# A nanobody against a YolD-like protein

The target is a YolD-like family protein from Terribacillus saccharophilus. Its site is a surface of strands, bordered by a helix and by loops.

Target sequence: MNERGSIKWTSLMLPEHIQELKRLRQRQYDVNQPVLSEDQQEEIQRKVREAYESQAPVTVEYYENKRMHSVSGTIDKVNLTMRRVEISSRTGLDYITFNKISNIMFK

Starting nanobody (VHH): QVQLVESGGGLVQAGGSLRLSCAASGIIFSNYIMAWYRQDPGKQRALVARINIHDYIYYDDSVKGRFTISRDNAKNTVHLQMNSLKPEDTAVYYCNARRAGTDLEYWGQGTQVTVSS

Residues are numbered sequentially along each chain, without an antibody scheme. All structures and binding effects here are computed, and however reasonable they look, none has been measured.

In the starting model, the binder's Ile33, Asn52 and Arg98, one from each CDR loop, converge on target Asp76. Binder Arg50 forms a salt bridge with target Glu86. CDR2 also reaches the target's Ser88 to Arg90 stretch, while CDR3 meets the helix at target Tyr52. This design is the first lead, and each step is made from the current lead and compared with it.

## The CDR3 tip and the CDR2 loop

Step 1 combines Gly101Asp and Thr102Lys in CDR3. The glycine only grazes target Tyr52, Glu53 and Gln55, and the threonine's backbone hydrogen-bonds to Tyr52. The pair is predicted to impair binding severely, and the variant cannot be placed reliably on the target. An aspartate near target Glu53 may be repelled, or the loop may need glycine's flexibility, but either mutation could be responsible.

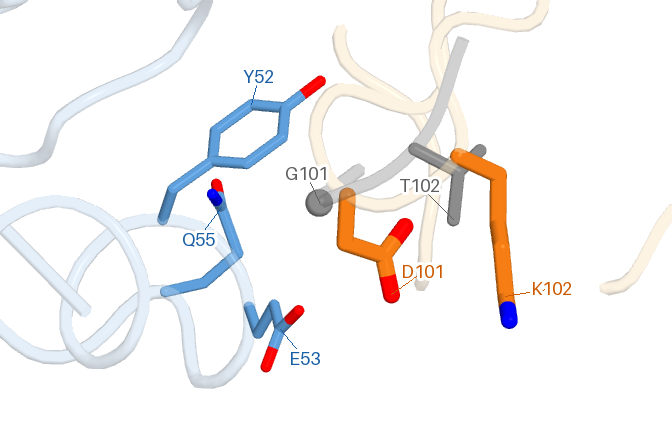
Gly101Asp and Thr102Lys near target Tyr52, Glu53 and Gln55, with old side chains gray, new ones orange and target residues blue. Here and below, any dashes link polar atoms that lie close in one sampled model; the text goes by what most predictions agree on, which may be fewer bonds.

Step 2 tries Tyr56Thr with Thr102Leu. The CDR2 tyrosine lies against target Ser88, Ser89 and Arg90, while Thr102 supplies the backbone bond to target Tyr52. This variant ranks far lower, with no dependable model of the complex. A short, branched threonine probably cannot cover the surface that a flat ring does, though the leucine may share the blame.

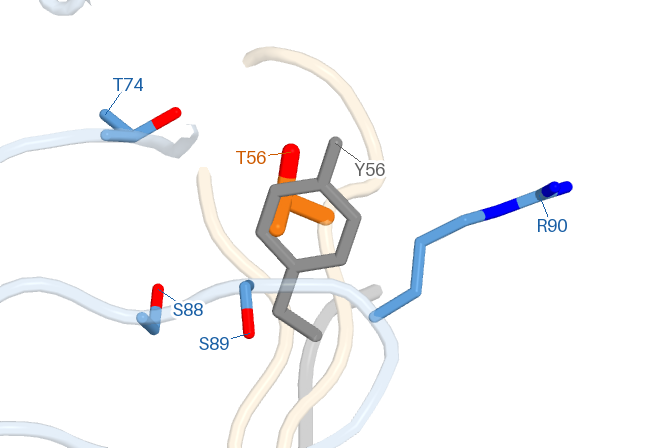
Tyr56Thr beside target Thr74, Ser88, Ser89 and Arg90.

In step 3, Tyr56His replaces the same ring, and Gly101Val replaces the glycine that skims the target helix. The predicted effect is strongly negative, and the binding arrangement becomes uncertain. Histidine offers a smaller, more polar ring, and valine restricts the backbone, so both are plausible causes.

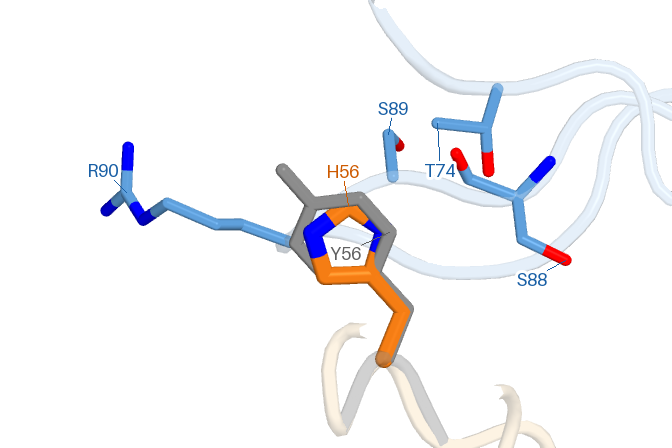
Tyr56His, superimposed on the earlier design's pose, with target Thr74, Ser88, Ser89 and Arg90.

Step 4 is His54Glu alone. This CDR2 histidine hydrogen-bonds to the backbone of target Gln55 and rests on Thr74. The mutation is predicted to be very damaging, and no trustworthy contacts can be read. A likely reason is that it brings negative charge to a site that already carries the target's Glu53, Asp76 and Glu86.

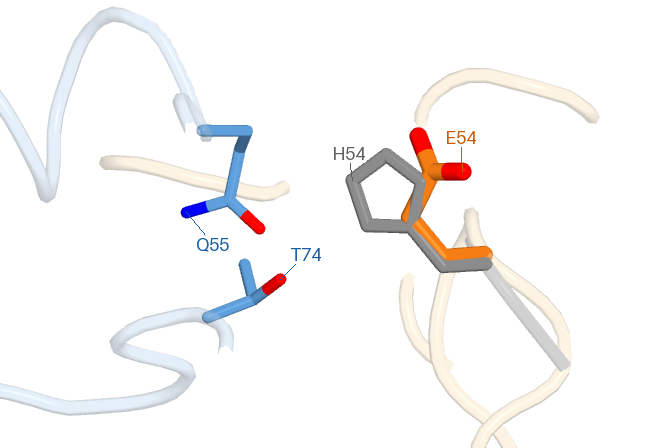
His54Glu next to target Gln55 and Thr74.

## The CDR2 aromatics and CDR3 positions 102 and 104

Step 5 makes Tyr58Gly, removing a CDR2 ring that leans on target Leu93. The change is predicted to improve binding, and the variant becomes the current lead. Gly58 hardly reaches Leu93, but binder Arg50 now settles against target Asp76, although it also comes near the like-charged Lys77. Removing the ring may give the arginine room to fit the acidic part of the strands.

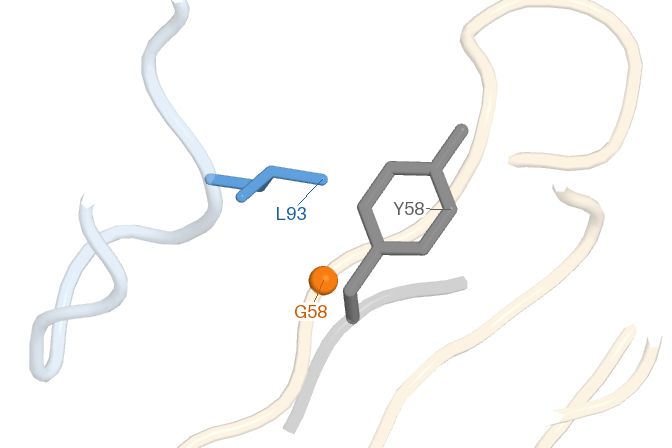
Tyr58Gly beside target Leu93.

Step 6 pairs Tyr56Phe with Leu104Val. The tyrosine covers target Ser88, Ser89 and Arg90, whereas the CDR3 leucine has no lasting contact with the target. Together they are predicted to stabilize the complex, and both are carried forward. Phe56 covers the same residues, so that packing does not appear to need the hydroxyl. Val104 makes no regular contact either, and binder Arg98 now sits close to target Lys77, another positive charge. These contacts do not explain the gain.

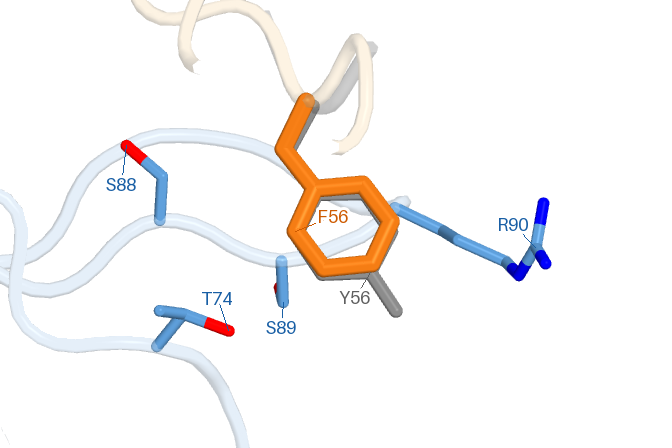
Tyr56Phe with target Thr74, Ser88, Ser89 and Arg90.

Step 7, Thr102Ile, changes only the residue whose backbone bonds to target Tyr52. It ranks far below the current lead. Ile102 keeps that bond, and hydrogen bonds appear from binder Asn52 to target Thr74 and from binder Asp103 to target Tyr52. However, binder Arg98 loses its bond to the backbone of target Asp76. The larger, nonpolar side chain may shift CDR3, at a cost that the added bonds do not repay.

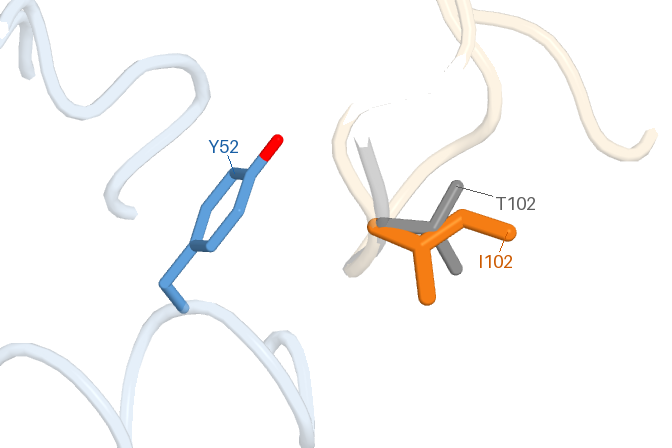
Thr102Ile near target Tyr52.

Step 8 joins Phe56Tyr, at the ring over target Ser88 to Arg90, with Thr102Ser, at the backbone link to target Tyr52. The predicted effect is negative. Both new residues keep the old contacts, which leaves the decline unexplained. Threonine's methyl group may help shape the loop, but its removal cannot be separated from the change at 56.

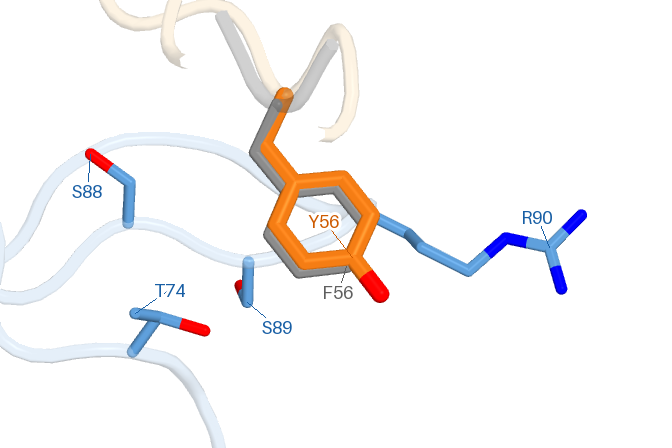
Phe56Tyr against target Thr74, Ser88, Ser89 and Arg90.

## Around target Asp76 and Thr74

Step 9 introduces Arg50Tyr and Arg98Glu. In the current lead, Arg50 touches target Asp76 and pairs with Glu86. Arg98 hydrogen-bonds to target Tyr52 and the Asp76 backbone and lies along Lys77, whose charge is close to both arginines. The double mutation is predicted to destabilize the complex greatly, and no convincing placement emerges. Any relief of repulsion from Lys77 is probably outweighed by giving up the arginines' salt bridge and hydrogen bonds.

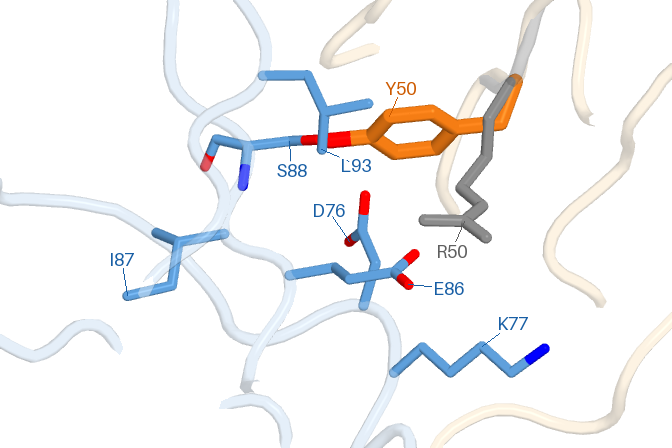
Arg50Tyr, overlaid on the earlier design's pose, among target Asp76, Lys77, Glu86, Ile87, Ser88 and Leu93.

Step 10 brings Ile33Arg and Gly58Ile. The CDR1 isoleucine sits against target Asp76, and the glycine just brushes Leu93. The variant ranks much lower, and its position on the target is unresolved. Arginine could complement Asp76 in charge but may be too long for this spot, while isoleucine returns bulk to position 58.

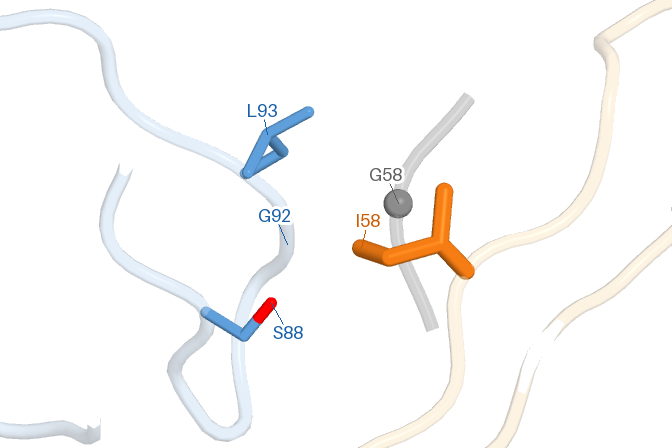
Gly58Ile near target Ser88, Gly92 and Leu93.

In step 11 the mutations are Asn52Gly and Phe56Leu. The asparagine both touches and hydrogen-bonds to target Asp76, and the phenylalanine spans Ser88 to Arg90. The combination is predicted to be highly damaging, with no reliable structure to inspect. Glycine cannot make the side-chain bond and leucine lacks a flat aromatic face, so either loss could loosen CDR2.

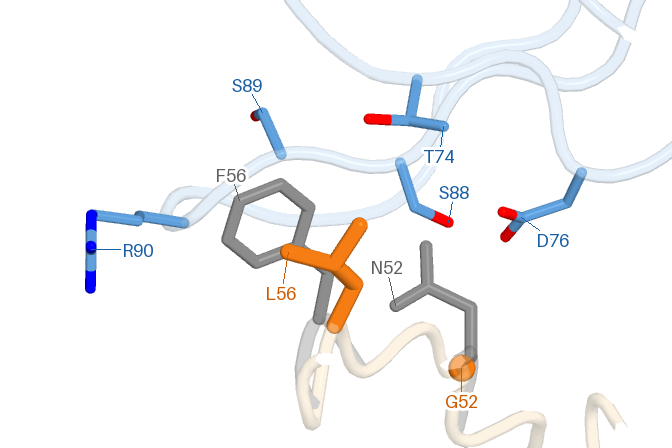
Phe56Leu and Asn52Gly, laid onto the earlier design's pose, with target Thr74, Asp76, Ser88, Ser89 and Arg90.

Step 12 combines His54Lys with Phe56Tyr. His54 bonds to the target's Gln55 backbone and contacts Thr74, and Phe56 lies over target Ser88 to Arg90. The pair is predicted to be advantageous and gives the new current lead, which retains Gly58 and Val104. Tyr56 packs as the phenylalanine did, while Lys54 makes only glancing contact with Gln55 and Thr74, so the histidine's bond appears dispensable. A general attraction to this acidic site would fit both this result and that of His54Glu. Still, no salt bridge to the lysine is seen, and the tyrosine may contribute.

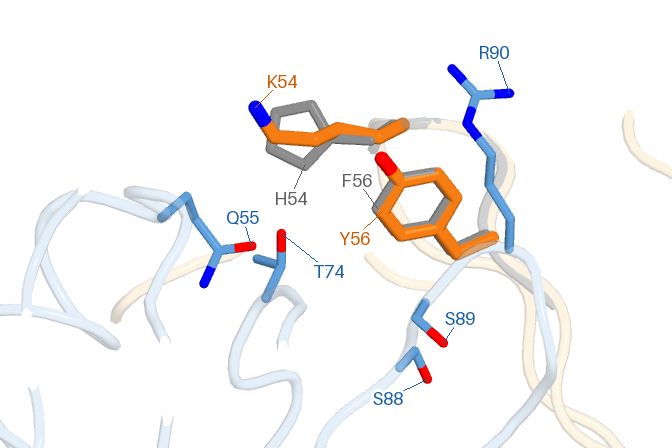
Phe56Tyr and His54Lys with target Gln55, Thr74, Ser88, Ser89 and Arg90.

## CDR1 and the edge by target Leu93

Step 13 makes Ile28Thr and Asn31Ser, at two CDR1 positions with no consistent target contact. They are predicted to be tolerated, ranking about level with the current lead, and are not carried forward. The new residues do not engage the target either, which probably accounts for the lack of effect.

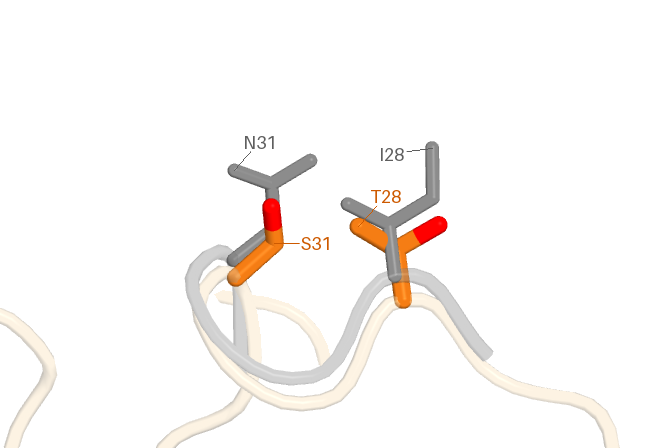
Ile28Thr and Asn31Ser, with no target residue near enough to draw.

Step 14 repeats Ile28Thr, away from the contacts, and adds Gly58Phe, where the glycine scarcely meets target Leu93. This is predicted to impair binding sharply. Thr28 stays out of contact, Phe58 presses on Leu93, and binder Asn52 and Lys54 gain contacts with target Thr74. Meanwhile binder Arg50 loses its packing against target Asp76, and binder Arg98 its bond to target Tyr52. Since Ile28Thr was part of a neutral pair, the ring is the likelier cause, apparently undoing the arrangement that Tyr58Gly allowed.

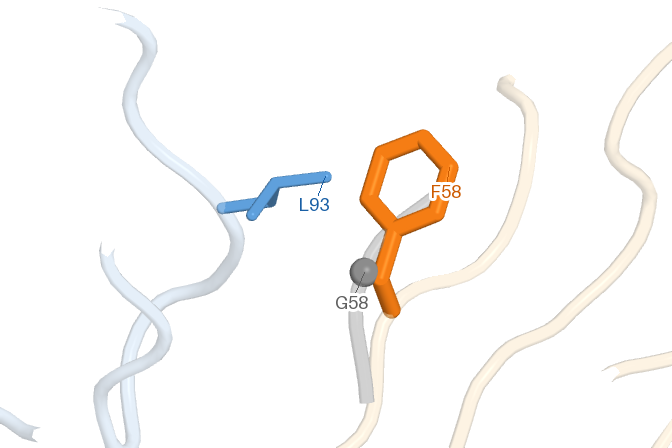
Gly58Phe beside target Leu93.

## CDR3 along the helix, and the ring at 56

Step 15 applies Gly101Lys and Thr102Phe. The glycine lightly touches target Tyr52, Glu53 and Gln55, and the threonine holds its backbone bond to Tyr52. The result ranks far lower. Lys101 only grazes Glu53, forming no salt bridge, and Phe102 has no stable contact. Binder Arg98 and Ala100 now rest on target Tyr52, and binder Asn52 bonds to target Thr74, but the bond from Arg98 to the target's Asp76 backbone is gone, as in step 7. The added bulk probably reshapes CDR3.

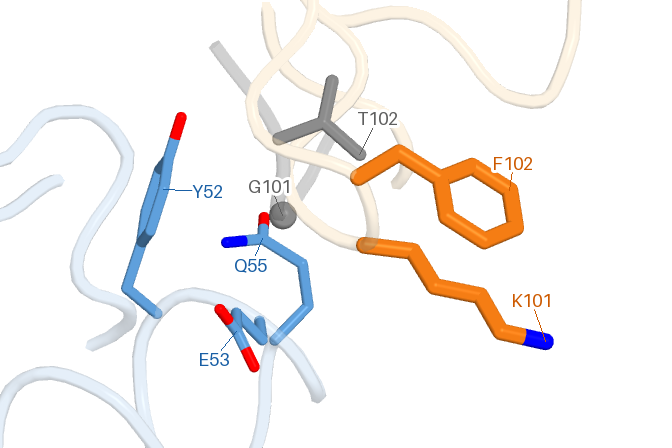
Gly101Lys and Thr102Phe near target Tyr52, Glu53 and Gln55.

Step 16 tries Tyr56Trp and Ala100Ser. The tyrosine covers target Ser88 to Arg90, and the alanine touches target Gln55. The pair is predicted to destabilize the complex. Trp56 covers the same stretch and Ser100 hydrogen-bonds to Gln55, but binder Arg50 no longer lies against target Asp76. Either the larger ring or the new bond may nudge the binder out of its earlier fit.

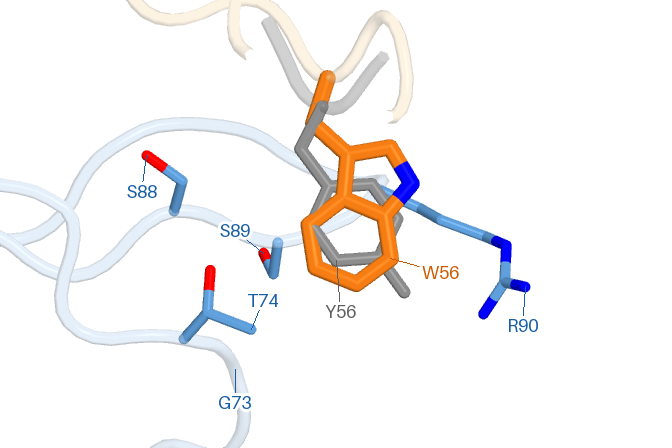
Tyr56Trp with target Gly73, Thr74, Ser88, Ser89 and Arg90.

Step 17, Arg99Glu, reverses the charge of a CDR3 residue in marginal contact with target Tyr52. The predicted effect is about neutral, and the current lead stays. Glu99 is just as marginal, which suggests that charge matters little at a position so weakly engaged.

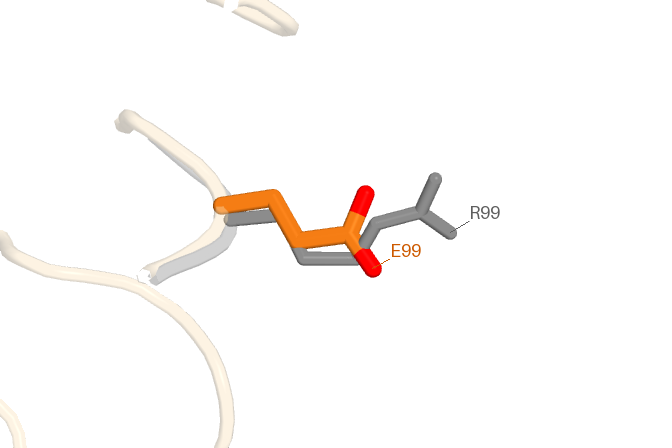
Arg99Glu, with no target residue close enough to show.

## The interface as a whole

The best design overall is the lead from step 12, which differs from the start by His54Lys, Tyr58Gly and Leu104Val. It ranks far higher than the starting nanobody, and its interface is predicted with confidence. Of its mutations, only Tyr58Gly is tested alone.

Final sequence: QVQLVESGGGLVQAGGSLRLSCAASGIIFSNYIMAWYRQDPGKQRALVARINIKDYIGYDDSVKGRFTISRDNAKNTVHLQMNSLKPEDTAVYYCNARRAGTDVEYWGQGTQVTVSS

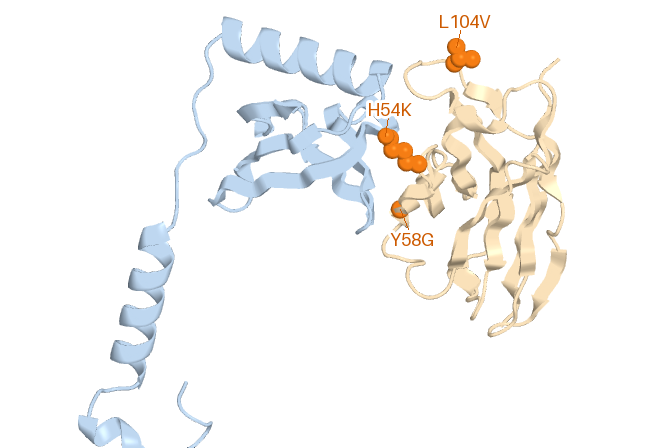
The final complex, with the target pale blue, the binder pale orange and side chains that differ from the start as orange spheres.

The predictions favor a binder built around target Asp76. That means a nonpolar isoleucine at binder position 33, a hydrogen-bonding asparagine at 52, and arginines at 50 and 98. Arg50 links target Asp76 with Glu86, and Arg98 links the Asp76 backbone with target Tyr52. These binder residues are mutated only in pairs, so the case for each rests partly on its modelled contacts.

Around that core, the models prefer tyrosine or phenylalanine at binder position 56 to cover target Ser88 to Arg90, glycine at 58, and lysine or histidine over glutamate at 54. They also favor a compact CDR3 tip, with Ala100 against target Gln55, glycine at 101, and Thr102 presenting its backbone to target Tyr52. Binder positions 28, 31 and 99 tolerate the changes tried.

The predictions argue against bulk at 58 or at the CDR3 tip, an acid at 54, and replacing both central arginines. New contacts elsewhere do not compensate in any variant that loosens the hold of binder Arg50 or Arg98 on target Asp76.